Designing a nanobody against diadenosine hexaphosphate hydrolase

The site on this Rhodobacterales enzyme poses a problem of mixed chemistry. Arginines and acidic side chains lie among nonpolar groups, spread over strands, loops and a helix. A binder has to cover the greasy parts without cutting off charged groups from water and leaving them unpaired.

Target sequence: MTEGLMKTWTDLVQPLLRRPRQLQVAAICYRDAPLGRQVLLITSRGTGRWIVPKGWPIDGLNAVEAALQEAWEEAGVKARVERAEPAGHFDYDKRHDEGYETPVEAHVFKVCIDRLEDSYPEAGERDRQWFTPEEAANRVQEPGLQAILRQM

Starting nanobody: EVQLVESGGGLVEAGGSLRLSCVASGLTFSDYLMAWFRQVPGQEREFVSHIDSSGGTGYYADSVKGRFTISRDNAKNAMYLQMNELKPDDTAVYYCAAESLSSWSTSPDDILVFWGQGTQVTVSS

Structure prediction before any mutation:
Amino acid sequence: MTEGLMKTWTDLVQPLLRRPRQLQVAAICYRDAPLGRQVLLITSRGTGRWIVPKGWPIDGLNAVEAALQEAWEEAGVKARVERAEPAGHFDYDKRHDEGYETPVEAHVFKVCIDRLEDSYPEAGERDRQWFTPEEAANRVQEPGLQAILRQM
Amino acid sequence: EVQLVESGGGLVEAGGSLRLSCVASGLTFSDYLMAWFRQVPGQEREFVSHIDSSGGTGYYADSVKGRFTISRDNAKNAMYLQMNELKPDDTAVYYCAAESLSSWSTSPDDILVFWGQGTQVTVSS
């Protein structure tokens, strides 16, 4: 098979065979503490990995509003839309209970919090902890998220 | 009562090394970001380095990158600053600081920070 045919296959056909990415929203919740910025991570329910709050788009909410809703439900974050701004995106493969994975593109908002609450929908189901941006990047697994955290 | 006690300062010739220690008591050390600041009389305190509660990679001011190394030992409630290739411009009082990384219900305005009394570092030409 000639190199030209392999290039044509790669350029024209292989992209069409890729699975479509599903869209999520994510929140990097931060506070500006006296000695430096801190970011919030939570544990995933299944594997206990350190992640940021994230979830599917919500009918009736725009992307930043949906990200703030997830930050509230999963991490107890209270914050205002005016204190949130886009911060890029990262890719990951979401594992489903049935054992298969689907590709996800998570659109990130960085969110300056007003406060944390101790009573919130998923309290007791996840751990949450403050980290410096660099240590948070060391704890998460997704390279794109690591890059966004290191820019905080 | 929270106390942070620095030690290891002194007089050293340019190009020399010192190792600062900070021992903490009265707090749950692993809940705290630990930091070094320094101050020359008549100037504002200057950030030097900090290290997250888990003891990962330290973060450094540009003026000390590559020469200073921060570390912590949570079992000993201690933080350290290894200072190599010291320059006269490093002369200052060095302060240990601790800032809460607690996830409790806390407004950013209420985050507790504690300071040590400082240790003098003098680098002669």
């Amino acid at each position: 098979m000639t190199e030209g045919l392999m290039k044509t296959w790669t350029d024209l056909v292989q992209p069409l065979l890729r699975r479509p990415r599903q869209l999520q929203v994510a929140a990097i919740c931060y506070r500006d503490a006296p000695l430096g910025r801190q970011v919030l991570l939570i544990t995933s329910r299944g594997t206990g990995r350190w992640i940021v709050p994230k979830g599917w788009p919500i009918d009736g909410l725009n992307a930043v509003e949906a990200a703030l809703q997830e930050a509230w439900e999963e991490a107890g974050v209270k914050a205002r839309v005016e204190r949130a701004e886009p911060a890029g995106h990262f890719d990951y493969d979401k594992r489903h209970d049935e054992g298969y994975e689907t590709p996800v593109e998570a659109h990130v908002f960085k969110v300056c919090i007003d406060r944390l609450e101790d009573s919130y929908p998923e309290a007791g189901e996840r751990d949450r902890q403050w980290f410096t941006p660099e240590e948070a990047a060391n704890r998460v697994q997704e390279p794109g998220l690591q890059a966004i955290l290191r820019q905080m | 009562e929270v106390q942070l006690v620095e030690s290891g300062g002194g007089l050293v010739e340019a190009g020399g090394s010192l190792r600062l220690s900070c021992v903490a008591s009265g707090l749950t050390f692993s809940d705290y970001l630990m930091a070094w600041f320094r101050q020359v009389p008549g100037q504002e305190r200057e950030f030097v380095s900090h290290i997250d509660s888990s003891g990962g990679t330290g973060y450094y001011a540009d003026s000390v990158k590559g020469r200073f190394t921060i570390s912590r030992d949570n079992a000993k409630n201690a933080m350290y600053l290894q200072m190599n290739e010291l320059k006269p411009d490093d002369t200052a009082v060095y302060y240990c600081a601790a800032e809460s990384l607690s996830s409790w219900s806390t407004s950013p305005d209420d985050i507790l920070v504690f300071w040590g009394q400082g240790t003098q570092v003098t680098v002669s030409s």

Residues are numbered sequentially along each chain, with no antibody numbering scheme. Replacements are always in the binder, whose variable loops are CDR1, CDR2 and CDR3. The structures and binding effects described here may be plausible, but all are computed and none has been measured.

1. What does S54G+L101I do to the starting design? Result: The variant comes out behind in the prediction. In CDR2, S54 hydrogen-bonds to target E135 and R139, which glycine does not. In CDR3, L101 rests against target Q38 and W130, while isoleucine only grazes that surface. Binder S105 also loses its bond to the target L116 backbone. Either replacement could be responsible, and neither is kept.

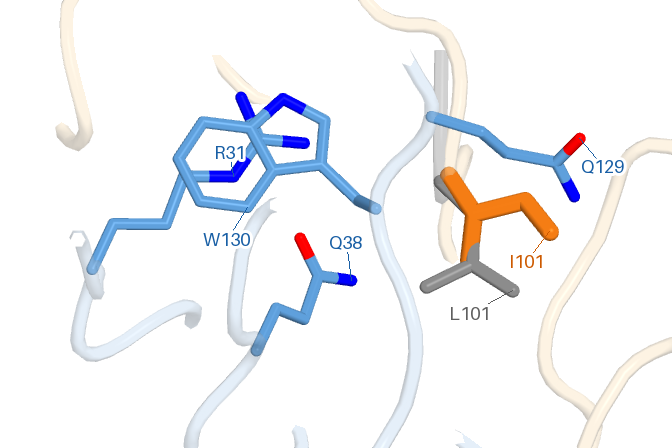
L101I near target R31, Q38, Q129 and W130, with the old side chain gray, the new one orange and the target's residues blue. The close-ups each come from a single predicted structure, whose polar contacts are dashed; the text follows the consensus of the predictions, so the two can differ.

2. How does D52P+S107F+P108S fare? Result: It is predicted to weaken binding. Proline at CDR2 position 52 still touches target E135 but lacks the aspartate's hydrogen bonds to target T132, and binder S54 loses its bonds too. In CDR3, S108 gives up the proline's contact with target R31, and F107 merely brushes target R115. The lost polar network is a likely cost. The starting design stays.

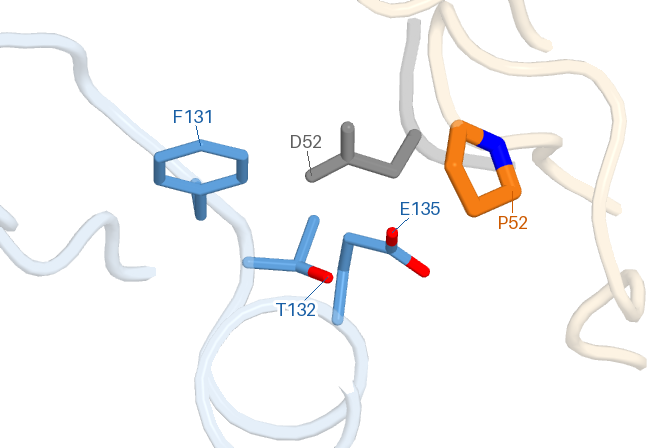
D52P beside target F131, T132 and E135.

3. What about S54G+S105T+S107N? Result: This is a predicted gain. Position 54 again loses its hydrogen bonds, and N107 finds no lasting partner. T105 trades the serine's bonds to target L116 and D118 for a backbone bond to target R31. Meanwhile, binder T106 pairs backbone to backbone with target L116, and binder Y59 meets target E134. These new contacts may outweigh the losses. All three replacements enter the best design so far.

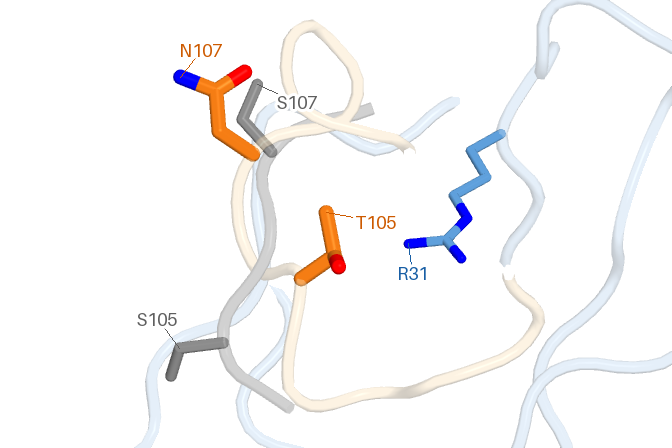
S105T and S107N near target R31, with the old binder laid onto the new pose.

4. What follows from L33I+S103Q? Result: The prediction shows a large loss. Beforehand, L33 in CDR1 lies against target T132, and S103 in CDR3 nestles against target R128, bonding to its backbone. Glutamine may be too long for that bond, or isoleucine the wrong shape. The variant cannot be placed reliably on the target, so its contacts are unknown, and it is dropped.

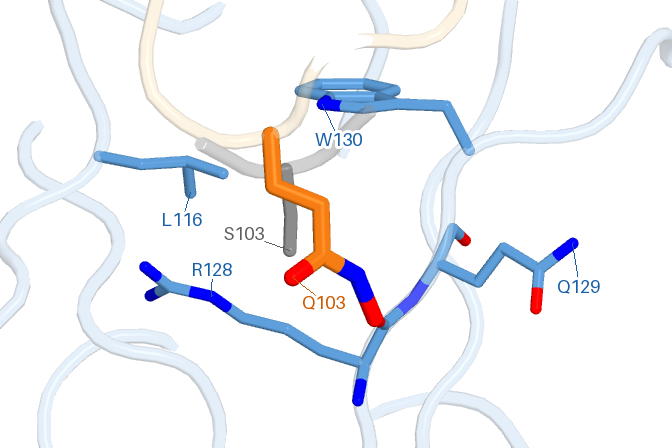
S103Q among target L116, R128, Q129 and W130.

5. Where does S53W+A97H+L101Y leave the design? Result: It falls far behind in the prediction, with no dependable binding position. Binder S53 and A97 had lightly touched target Q129 and L35, respectively, while L101 lay against target Q38, W130 and F131. Every replacement adds bulk, so crowding is a reasonable guess, though its location is unclear. None is kept.

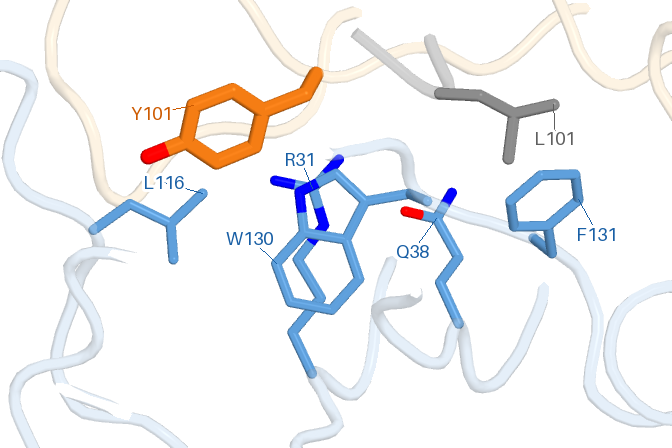
L101Y near target R31, Q38, W130 and F131, with the variant laid onto the earlier pose.

6. What is the effect of E99Y+S100L+T105S+P108Y? Result: Binding is predicted to weaken sharply, and the complex is too uncertain to read. All four positions are in CDR3. E99 had hydrogen-bonded to target Q38 and the L35 backbone, S100 had a backbone bond to target Q38, and P108 touched target R31 and I113. T105S restores the starting serine, so the three larger side chains are likelier culprits. The variant is discarded.

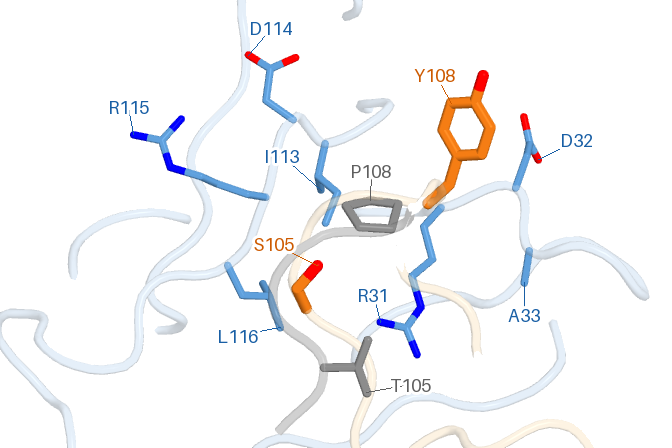
P108Y and T105S near target R31, I113, D114 and L116, with the variant overlaid on the earlier pose.

7. How does D52R+G54R compare? Result: It brings a large predicted loss. Binder D52 had bonded to target T132 and touched E135, and G54 sat at the edge of target R139. Arginine might pair with the glutamate, but these replacements also put bulk and positive charge near a target arginine. That explanation is tentative, since no reliable arrangement emerges. Neither is kept.

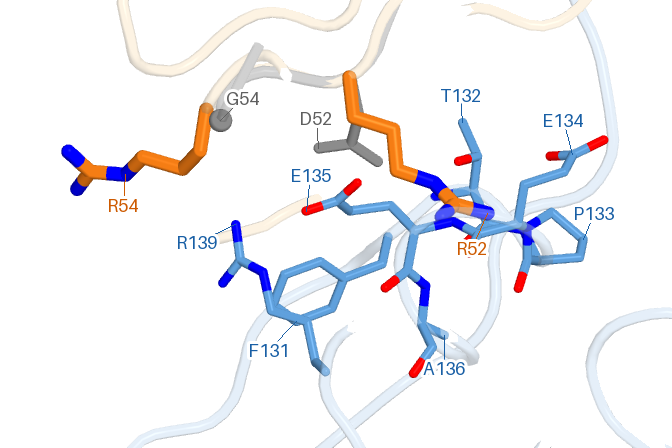
D52R and G54R near target T132, E134, E135 and R139, with the variant set on the earlier pose.

8. What happens with S53T+S100R+L101Y+S103G? Result: The variant comes out far behind in the prediction and has no convincing fit. Three replacements alter the CDR3 stretch that met target Q38, W130 and R128. Glycine removes the hydroxyl at 103, tyrosine enlarges 101, and arginine at 100 adds charge near target R31. Any of these could hurt, as could S53T, and the variant is set aside.

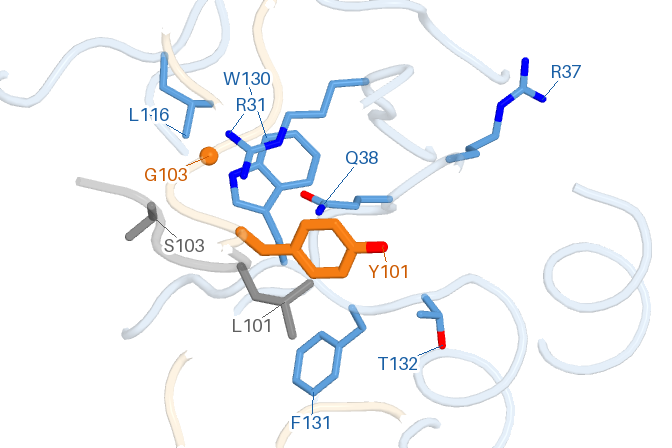
L101Y and S103G near target R31, Q38, L116 and W130, with the variant laid onto the earlier pose.

9. What does L33T+G54A+Y59H+A97R change? Result: It is predicted to weaken binding greatly, leaving the binder's placement unresolved. Threonine shortens the leucine that touched target T132, and histidine replaces the CDR2 tyrosine against target E134. Arginine at 97 puts a long, charged group beside the nonpolar target L35, plausibly a poor match. Their separate effects are unknown, and none of the four is retained.

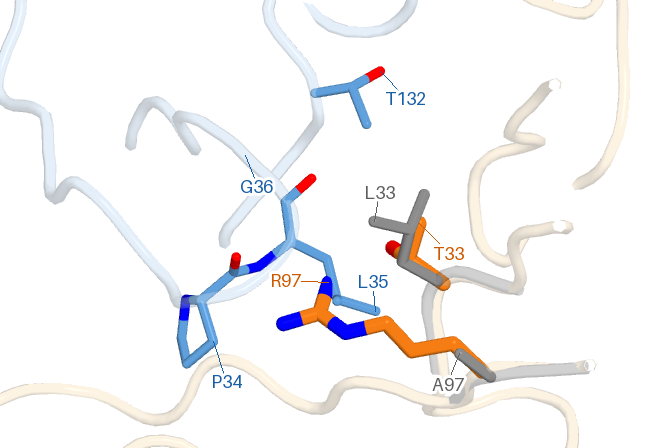
L33T and A97R near target P34, L35 and T132, with the variant overlaid on the earlier pose.

10. How does D52Y+T105S+N107S+I111F perform? Result: The predicted loss is large, and the model settles on no trustworthy complex. Both serines are starting residues, which directs suspicion toward the aromatics. Y52 removes the carboxylate that bonded to target T132, and F111 may be too bulky where isoleucine lay against target R31, A33 and P34. The best design so far is unchanged.

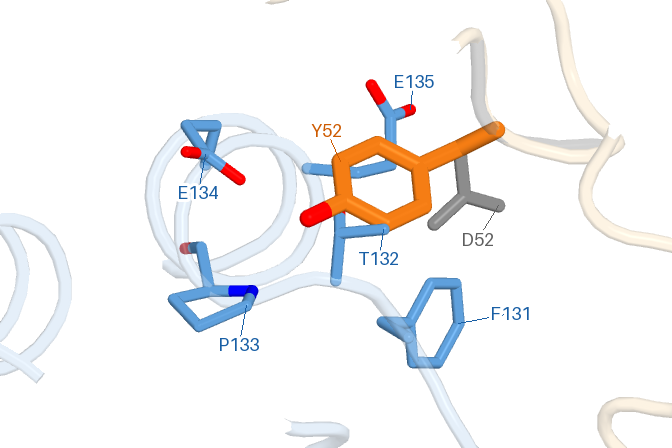
D52Y near target F131, T132, E134 and E135, with the variant set on the earlier pose.

11. What comes of L101I+T106S+P108S+V113M? Result: It lands far behind in the prediction, without a credible docking. These CDR3 replacements reshape the contacts of binder L101 with target W130, T106 with target L116, P108 with target R31 and I113, and V113 with target P34 and L35. Individually modest changes in shape may add up here. The variant is dropped.

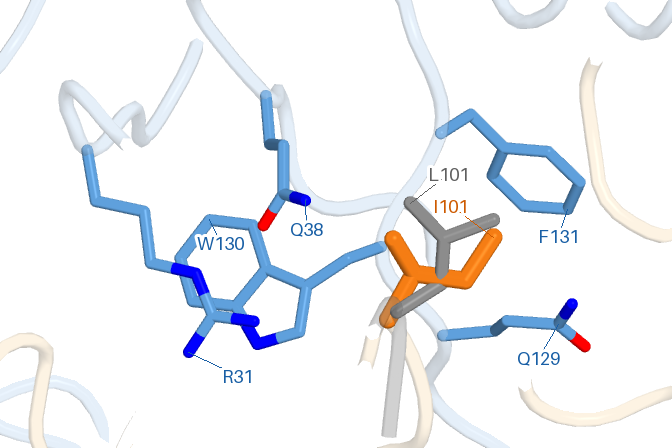
L101I beside target R31, Q38, W130 and F131.

12. What does S53H+Y59K+L101Y+V113M yield? Result: Predicted binding is much weaker, and the new contacts cannot be read. Lysine at 59 could in principle pair with target E134, but it removes the ring that lay there. Tyrosine at 101 and methionine at 113 both recur from earlier losing variants, which casts suspicion on them without isolating either. Nothing carries forward.

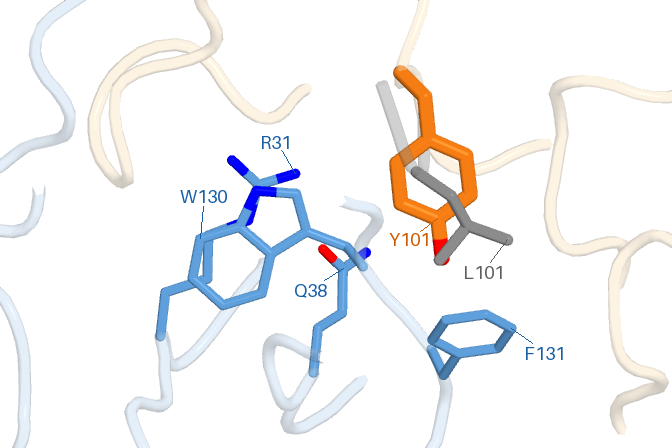
L101Y near target R31, Q38, W130 and F131, with the variant laid onto the earlier pose.

13. How does L33P+Y59N+S102A+S103Y turn out? Result: This is a large predicted loss, with the binder's position left in doubt. Binder S102 had only skimmed target R31 and W130, so the other replacements look more consequential. Proline may distort CDR1 beside target T132, asparagine removes the ring against target E134, and tyrosine probably cannot copy the serine's bond to the target R128 backbone. All are discarded.

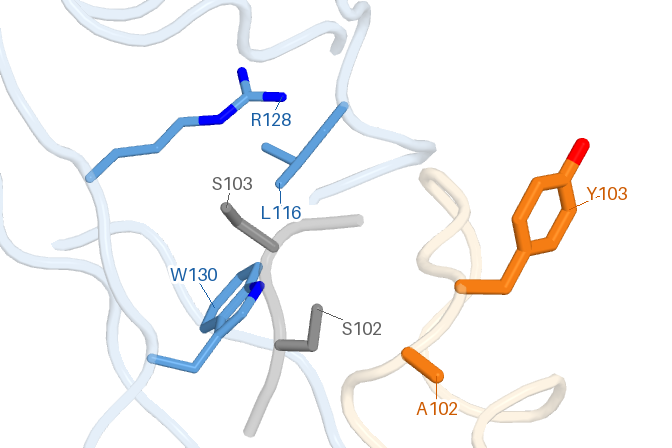
S103Y and S102A near target L116, R128 and W130, with the variant overlaid on the earlier pose.

14. What is the outcome of G54S+T57N+W104H+V113A? Result: The variant comes out ahead in the prediction. The restored S54 hydrogen-bonds to target R139. N57 and H104 replace residues without stable contacts and just reach target E135/N138 and D118, respectively. The smaller A113 still touches target P34 and L35. Binder S103 regains a backbone bond to target R128, although T105 loses its bond and D52 sits near the like-charged target E135. The added polar contacts may explain the gain, and all four replacements are kept.

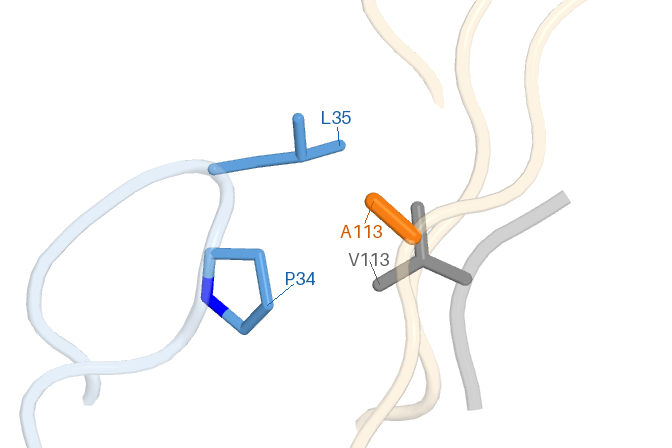
V113A beside target P34 and L35.

15. What happens under L33P+G56L+L101Y+S103R? Result: It is predicted to weaken binding severely, and no reliable complex forms in the model. Binder S103 had been hydrogen-bonded to target R128, where an arginine would bring like charges together. Binder L33 and L101 also give way to residues seen in earlier losses, while G56 had no regular target partner. The cause cannot be narrowed further, and the variant is dropped.

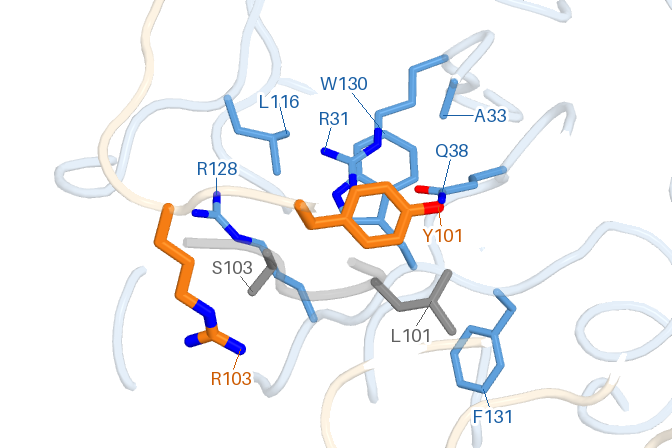
S103R and L101Y near target R31, Q38, R128 and W130, with the variant set on the earlier pose.

16. How does N57S+L101V+S103Y measure up? Result: It comes out far behind in the prediction. S57 gains a hydrogen bond to target N138, but V101 only grazes target Q38 and W130, where leucine sat snugly. Y103 still touches target R128 yet loses the serine's hydrogen bonds. The CDR3 losses probably outweigh the CDR2 addition, and none of the replacements is kept.

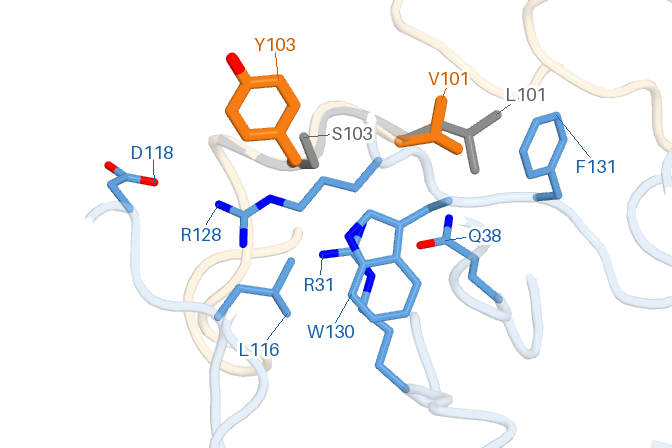
S103Y and L101V near target Q38, D118, R128 and W130.

17. What does T105G+I111L do? Result: It is predicted to strengthen binding. L111 covers target R31, A33 and P34 as isoleucine did, and position 105 swaps a faint contact with target R31 for one with D118. Elsewhere, binder L101 gains a backbone pairing with target W130 and S103 adds a bond to target R128, while T106 loses its backbone pairing with target L116. Glycine's flexibility or leucine's shape may let CDR3 settle differently. Both replacements are kept.

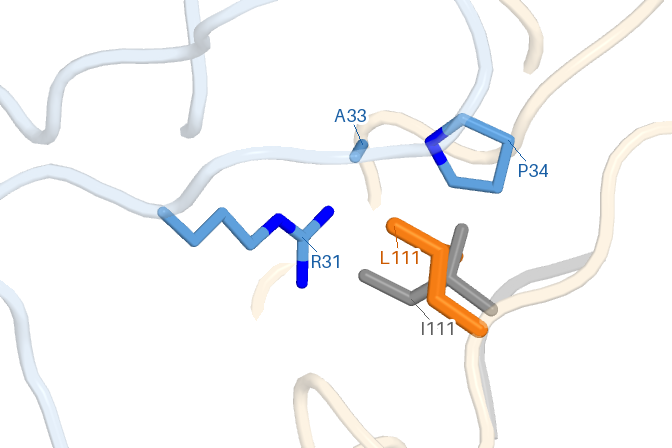
I111L against target R31, A33 and P34.

18. What is the effect of S100L+L111K+L112R? Result: The prediction shows a loss. L100 keeps the backbone bond to target R31, but K111 abandons the leucine's contacts with target R31, A33 and P34. R112, replacing a leucine that skimmed target P34, brings positive charge close to target R31. Binder H104 also loses its bond to target D118. Lost nonpolar contact and repulsion are likely causes, and the variant is set aside.

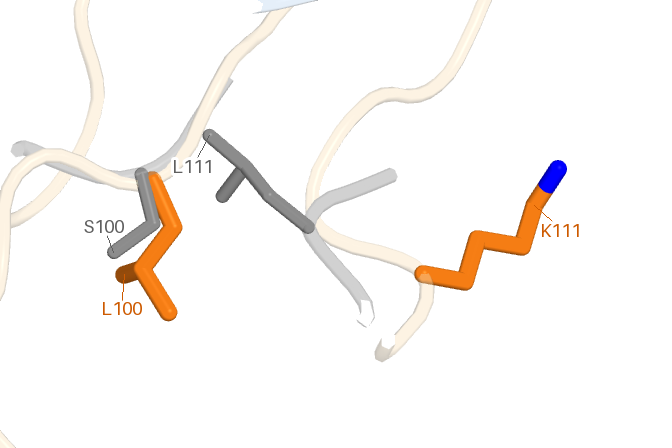
L111K and S100L, with the old binder laid onto the new pose and no target residue near enough to draw.

The best design overall is variant 17, which is far ahead of the start in the prediction and has a confidently modelled interface. Its net replacements are T57N+W104H+S105G+S107N+I111L+V113A.

Final nanobody: EVQLVESGGGLVEAGGSLRLSCVASGLTFSDYLMAWFRQVPGQEREFVSHIDSSGGNGYYADSVKGRFTISRDNAKNAMYLQMNELKPDDTAVYYCAAESLSSHGTNPDDLLAFWGQGTQVTVSS

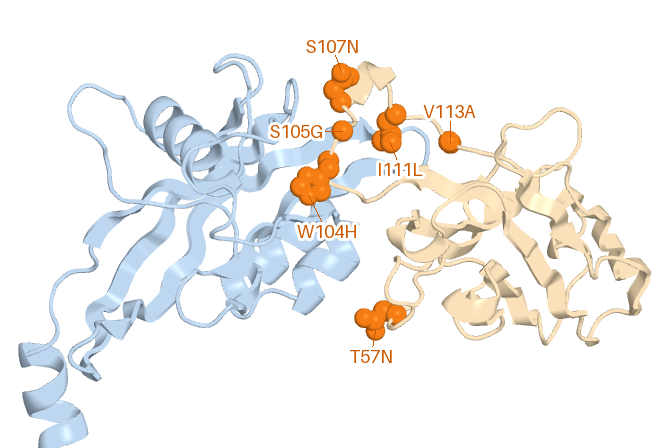
The whole final complex, with the target pale blue, the binder pale orange and the side chains that differ from the start as orange spheres.

What does this target want from a binder? The predictions favor a CDR3 that runs closely along the target's strands, with leucine at 101 against target Q38 and W130 and a small hydroxyl-bearing serine at 103 bonding to target R128. Every variant that changes either position falls behind, although always with other replacements present. Binder H104 adds a bond to target D118, and P108 rests on target I113 and D114.

Around target A33, P34 and L35, the predictions favor mostly nonpolar side chains: leucine at 111, alanine at 97 and 113, and the framework's F37 and W115, with binder E99 bonding to the L35 backbone. Binder L33 and H50 cover target T132. At the target's helix, polar CDR2 residues fit well. Binder D52 forms a salt bridge with target R139, S54 bonds to the same arginine, and N57 and Y59 bond to target E135, with Y59 also reaching N138.

The predictions argue against added bulk at 52, 101 and 103, shortening or reshaping L101, and positive charge near target R31, R128 or R139. Positions 54, 105 and 107 appear more forgiving. Because every variant combines replacements, these preferences are inferences from the overall pattern.